# Mutating a minibinder against a Rubrivirga thioredoxin family protein

The target was a thioredoxin family protein from an unclassified Rubrivirga, possibly one domain of it.

Target sequence: MRLVALLLTLAAPPALAQVEWAPLPAALEAAEAQDRPALVYVQAAWCGPCRRLERETFADPAVQDRLRRFTRARLTVDDRDRQHRVDAWRLSEAEWAAHYGAEATPTLVFLAPDGTVLGRQFGFLPSSGLLPILDTALAAAAPAPPEGETRR

Starting binder: DEERRDRIKRLKKNLYYVKQRMKYVKKMLKKKKHHDDDDDDDDEAASPPPADDISNKWFIIFLRKLSLEQLEELLEELEEQKAETIELLRQ

Nothing here was measured in a lab: the structures and the effects of the mutations were all computed.

## I to P at position 54, S to N at 55, F to I at 62

In the binder's second helix, I54 lay against target R120, S55 had no lasting contact, and F62 touched target L125 and G129. For this mutant, predicted binding strength grew greatly, and it became the parent. P54 stayed against R120, N55 hydrogen-bonded to it, and I62 additionally reached target P132 and I133. Either gain may have helped.

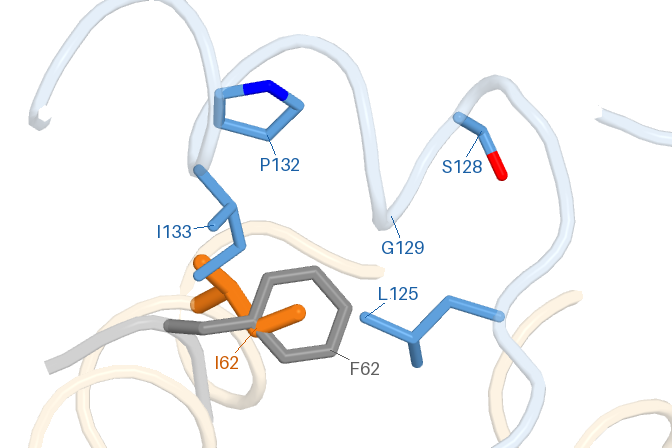
F to I at position 62, with the old side chain gray, the new one orange, and target L125, G129, P132 and I133 blue. In every panel, a dashed line is a polar contact in that particular model; the text goes by what most predictions agree on, which may be fewer bonds.

## E to Y at position 2, V to A at 18, E to D at 77

Binder E2 and E77 formed salt bridges with target R80 and R52, while V18 touched target F122. In silico, affinity declined relative to the parent. D77 kept its bridge, but Y2 and binder D6 made none with R80, and A18 hardly reached F122. Lost charge pairing and thinner packing were plausible causes.

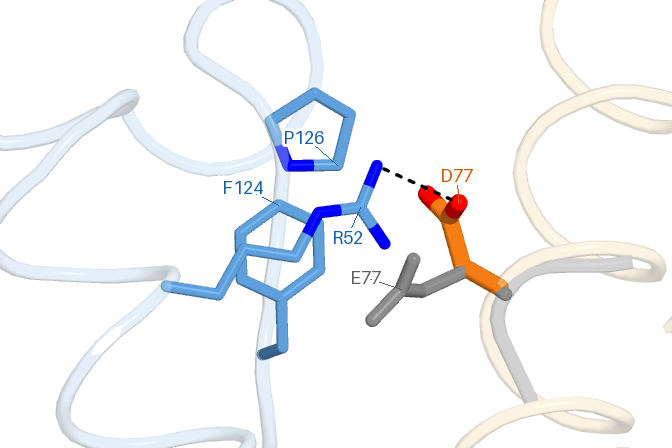
E to D at position 77, near target R52 and F124.

## V to P at position 18, E to A at 80

Binder V18 met target F122, and E80 paired with target R52. According to the model, these mutations likely diminished binding greatly. P18 still touched F122, while A80 lost contact. Proline lacks a backbone amide hydrogen and may have strained the first helix.

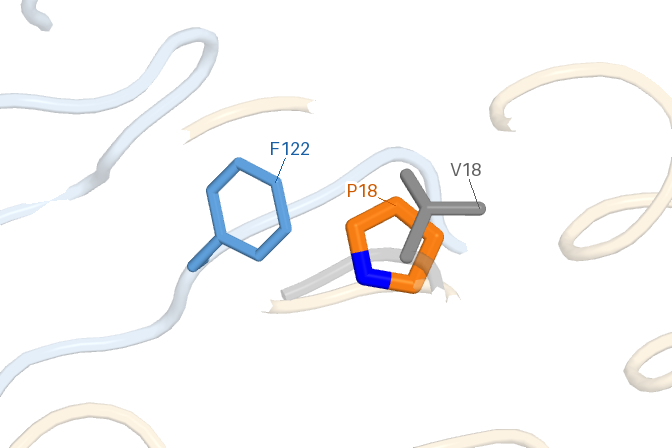
V to P at position 18, beside target F122.

## R to A at position 21, F to S at 59, E to I at 84

Binder R21 lay against target F122 and hydrogen-bonded to its backbone, F59 touched target L125, and E84 grazed target G48 and P49. The predicted call was much weaker binding. S59 hydrogen-bonded to target Q121, but A21 and I84 made no stable contacts. The new bond probably could not repay the lost packing.

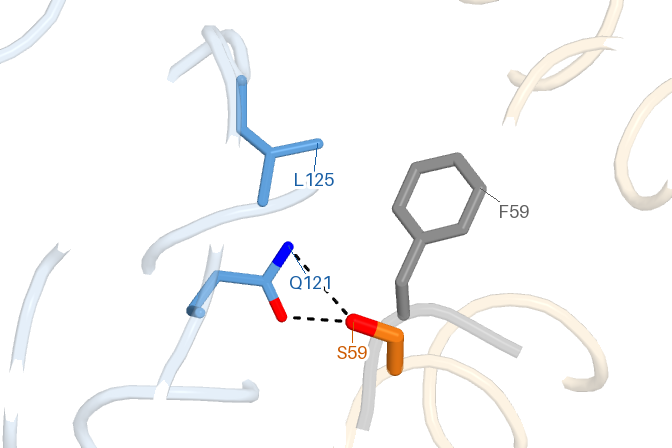
F to S at position 59, near target Q121 and L125.

## R to Y at position 7, R to W at 21, L to A at 66

Binder R7 touched target W46, R21 bonded to the backbone of target F122, and loop residue L66 brushed target S128. Modelled binding strength shrank. Y7 and W21 kept those neighbors, but A66 lost contact. Hydrogen bonds from position 21 and from N55 to target R120 disappeared, perhaps explaining the decline.

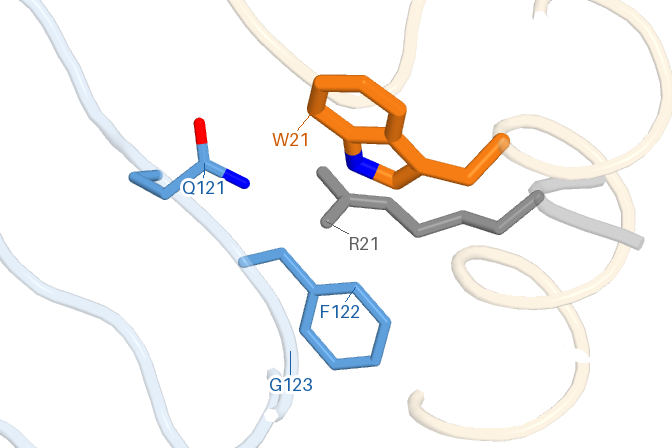
R to W at position 21, near target Q121 and F122.

## D to E at position 39, N to S at 55, W to K at 58

Binder loop residue D39 had no steady partner, and N55 bonded to target R120. W58 covered target F110, L118, G119, I133, T136 and A137. Computed affinity fell far below the parent's. E39 remained unengaged, S55 lost the bond, and K58 left the patch, which binder F59 partly took over. Lysine was probably a poor match for this largely nonpolar surface.

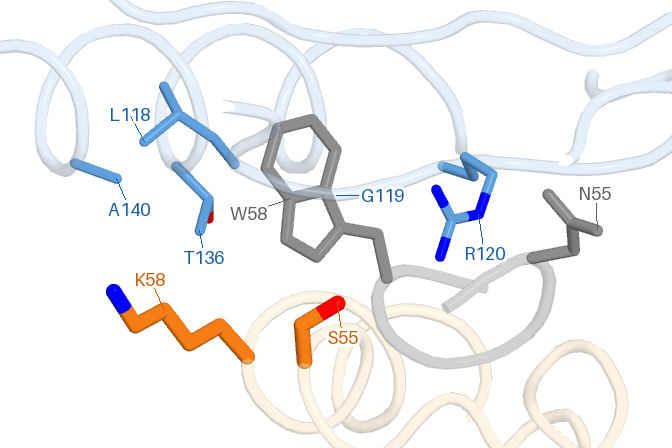
W to K at position 58 and N to S at 55, near target L118, R120 and T136, with the old binder overlaid on the new pose.

## R to M at position 7, R to Y at 10

Both binder arginines touched target W46, and R10 also met target V77 and bonded to its backbone. The model suggested enhanced binding, so this mutant became the parent. M7 and Y10 preserved those contacts, and Y10 added target D78 and E103. Broader packing, or less positive charge near target R80, may have helped.

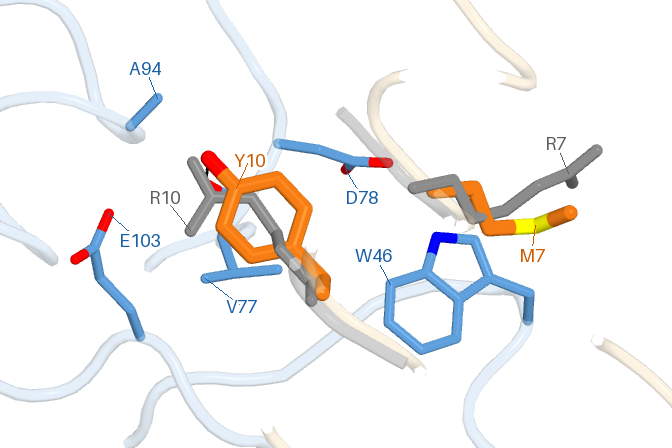
R to Y at position 10 and R to M at 7, near target W46, V77, D78 and E103.

## R to V at position 21, W to E at 58

Binder R21 rested on target F122, and W58 filled the patch around target F110 and I133. The prediction was reduced binding. V21 scarcely reached F122, while E58 touched target G119 and formed a salt bridge with R120. That charge pair apparently could not replace the lost packing.

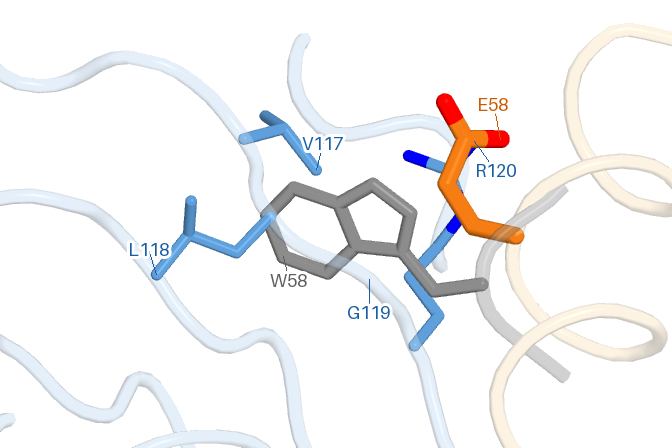
W to E at position 58, near target G119 and R120, with the old binder overlaid on the new pose.

## N to S at position 14, F to R at 59, E to R at 80

Binder N14 hydrogen-bonded to target T105 through both its backbone and side chain, F59 skimmed target Q121 and L125, and E80 paired with target R52. Predicted binding strength dropped sharply. S14 bonded only to the T105 backbone, R59 found no partner, and the binder's new R80 sat near R52. Repulsion and poorer hydrogen bonding could both have contributed.

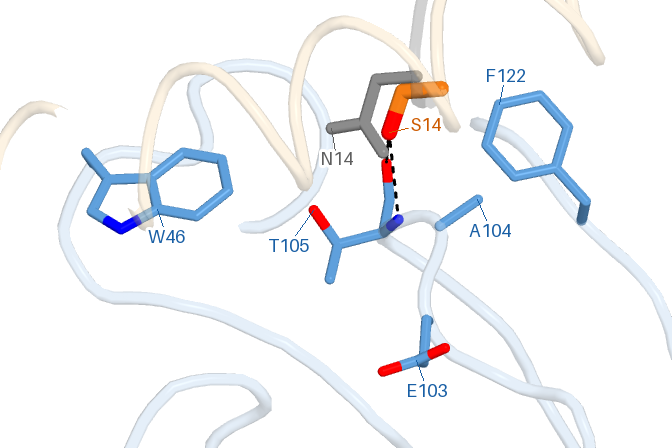
N to S at position 14, near target A104, T105 and F122.

## R to Y at position 21, P to E at 54, Q to R at 81

Binder R21, P54 and Q81 touched target F122, R120 and P49, respectively. In silico, this mutant's affinity slipped below the parent's. All those contacts survived, and Y21 bonded to the F122 backbone. However, R81 brought positive charge close to target R52, a possible penalty.

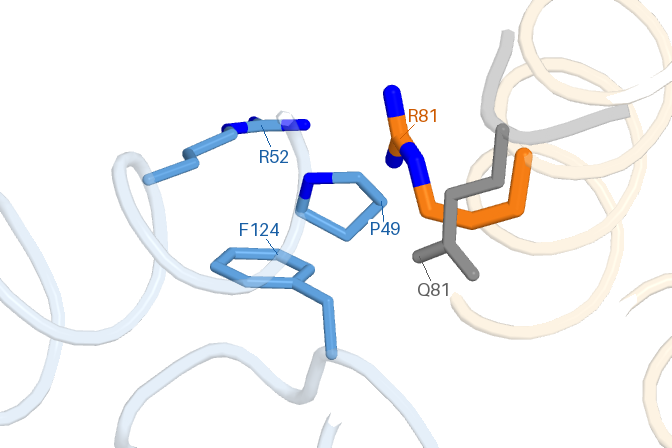
Q to R at position 81, near target P49 and R52.

## K to G at position 13, N to W at 14, W to F at 58

Binder K13 formed a salt bridge with target E103, N14 bonded to target T105, and W58 covered the nonpolar patch. By the model's account, binding likely weakened greatly. F58 kept the tryptophan's partners, but G13 lost the bridge and W14 the hydrogen bonds. Suspicion therefore fell on the first helix, which glycine could also have loosened.

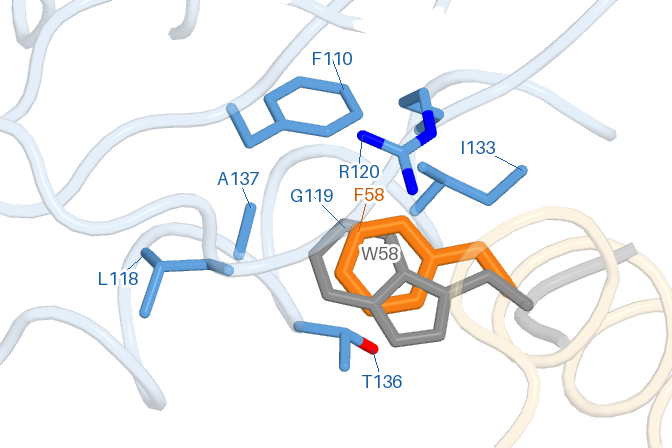
W to F at position 58, against target F110, L118, I133 and T136.

## M to Q at position 7, K to H at 13

Binder M7 touched target W46, and K13 paired with target E103. The predicted call was essentially unchanged binding, and the parent was kept. Q7 still met W46, while H13 traded the salt bridge for a hydrogen bond to the E103 backbone. The bridge thus seemed replaceable.

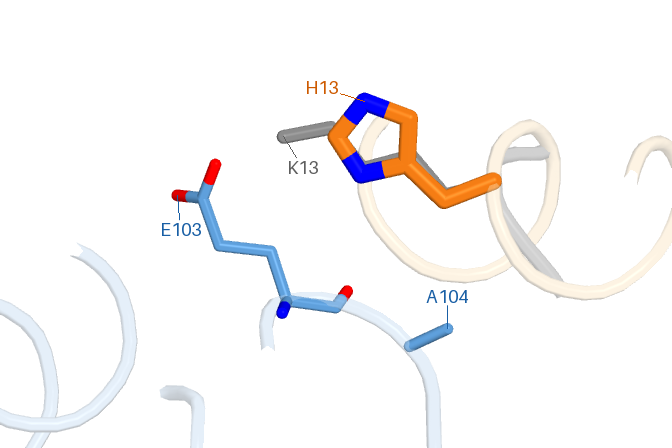
K to H at position 13, near target E103 and A104.

## N to Y at position 14, P to I at 54, F to Y at 59

Binder N14 bonded to target T105, P54 touched target R120, and F59 lightly met target Q121 and L125. Expected binding strength shrank greatly. Y14 kept the backbone bond but lost the one to the T105 side chain, while I54 and Y59 made only glancing contacts. Every replacement of N14 lost that bond, suggesting it mattered, though none was tested alone.

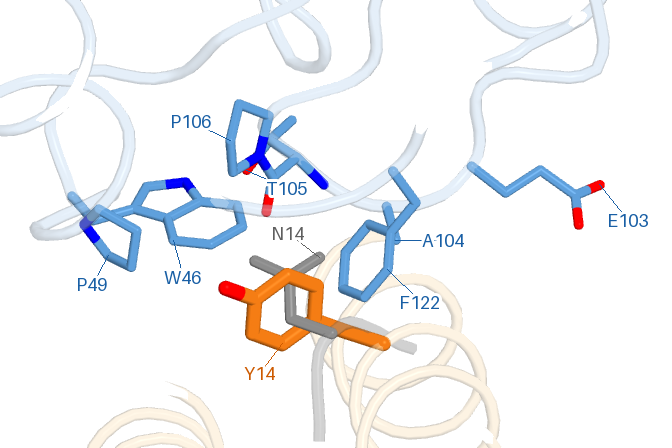
N to Y at position 14, near target T105 and F122.

## Y to L at position 10, K to F at 13, E to K at 77

Binder Y10 spanned target W46, V77, D78 and E103, K13 paired with E103, and E77 touched target F124. Computed affinity declined against the parent. L10 retained only W46 and V77, without the backbone bond, and F13 could not pair with E103. K77 found a salt bridge to target E56, which apparently did not compensate.

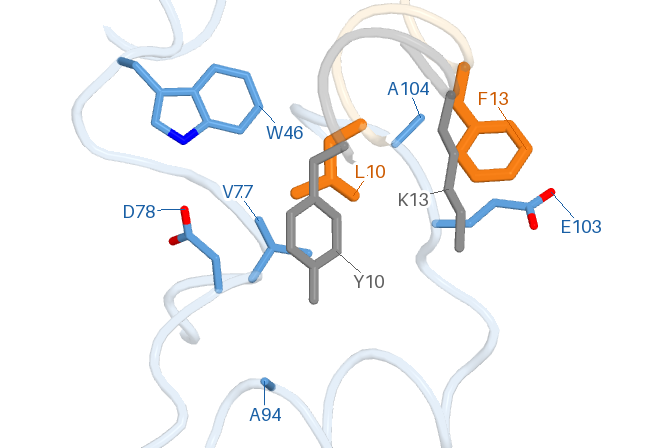
Y to L at position 10 and K to F at 13, near target W46, V77 and E103.

## L to K at position 11, P to F at 54, Q to N at 70

Binder L11 touched target W46, P54 met target R120, and Q70 grazed target S128. The model indicated that binding likely diminished. Those contacts persisted, and F54 added target V117 and G119, so the contacts did not explain the result.

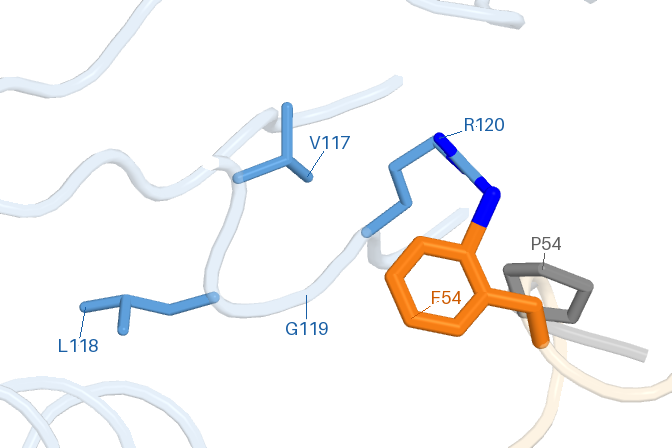
P to F at position 54, near target V117, G119 and R120.

## K to H at position 13, Y to V at 17, P to E at 54

Binder K13 paired with target E103, Y17 lay against target A104 and F122, and P54 touched target R120. The prediction was weaker binding. H13 touched E103 without bonding, V17 kept its partners, E54 disengaged, and binder V18 left F122. Since histidine had been tolerated earlier, the other two mutations were likelier causes.

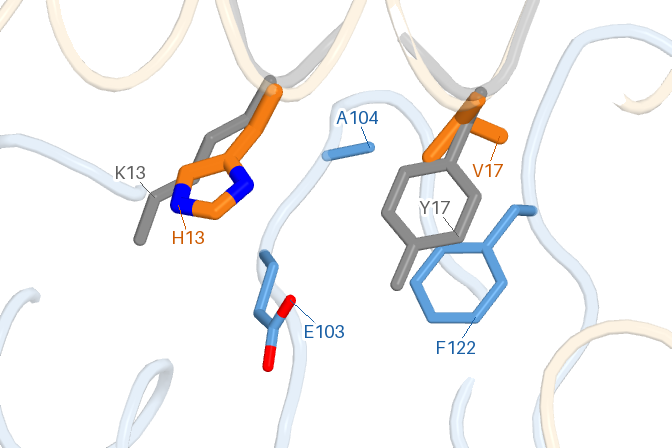
Y to V at position 17 and K to H at 13, near target E103, A104 and F122.

## I to G at position 62, K to A at 65, Q to Y at 81

Binder I62 touched target L125, G129, P132 and I133, K65 had no lasting contact, and Q81 met target P49. Predicted binding strength grew, making this mutant the parent. G62 and A65 only brushed the target, while Y81 kept P49 and hydrogen-bonded to the backbone of target T105. That bond may have outweighed the losses, which included binder E80's salt bridge.

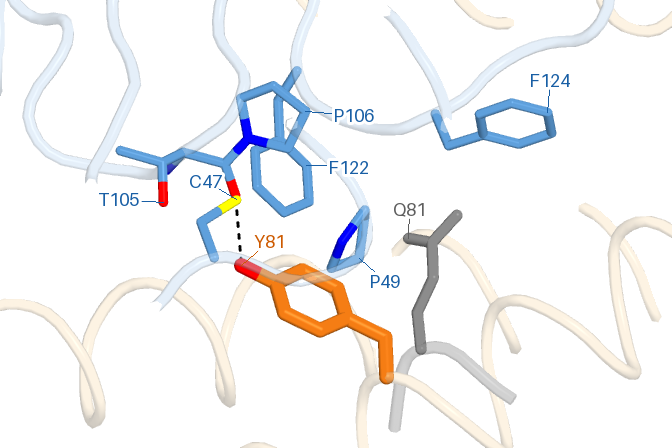
Q to Y at position 81, near target P49 and T105.

## V to Y at position 18, W to K at 58, I to F at 60

Binder V18 touched target F122, W58 covered the nonpolar patch, and I60 had no steady partner. In silico, affinity fell relative to the parent, and the pose shifted. Y18 stayed on F122 and F60 reached target R120, but K58 lost contact. Binder I61 moved onto target F110, probably an incomplete substitute for tryptophan.

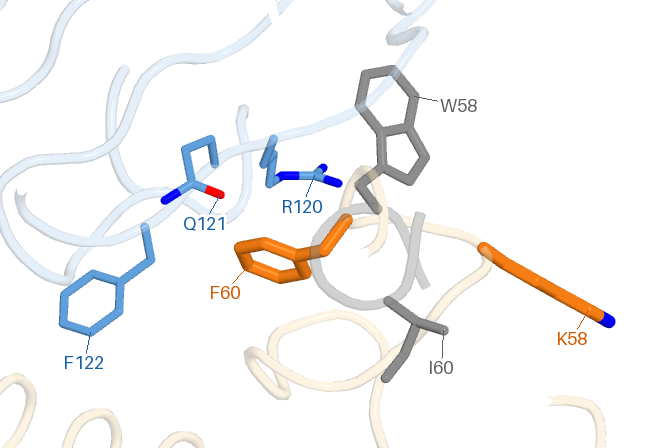
W to K at position 58 and I to F at 60, near target R120, Q121 and F122, with the old binder overlaid on the new pose.

## The final design and the target's preferences

The best design carried M7, Y10, P54, N55, G62, A65 and Y81. It was predicted to bind far better than the start, with a confidently modelled interface.

Final binder: DEERRDMIKYLKKNLYYVKQRMKYVKKMLKKKKHHDDDDDDDDEAASPPPADDPNNKWFIIGLRALSLEQLEELLEELEEYKAETIELLRQ

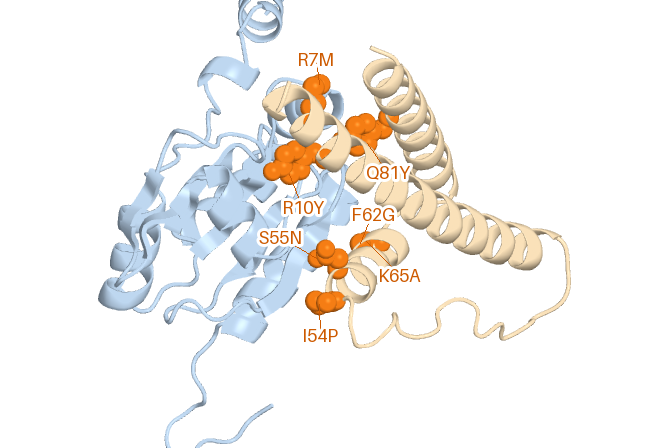
The final complex, with the target pale blue, the binder pale orange, and side chains differing from the start as orange spheres.

Because mutations came in groups, individual roles remained inferences. Along the binder's first helix, the predictions favored M7 (or glutamine) and L11 against target W46, a broad aromatic Y10 near target V77, and a small polar N14 bonding to target T105. Y17, V18 and R21 gathered around target F122.

In the second helix, they favored a large aromatic, W58, on the target's F110 and I133 patch, with P54 and N55 near target R120 and F59 on L125. Bulk at position 62 was dispensable. In the third helix, they favored acidic E77 beside target R52, and Y81 reaching target P49 and T105.

The predictions argued against charge at binder position 58, proline at 18, replacing N14 or R21, and placing arginine near the target's R52.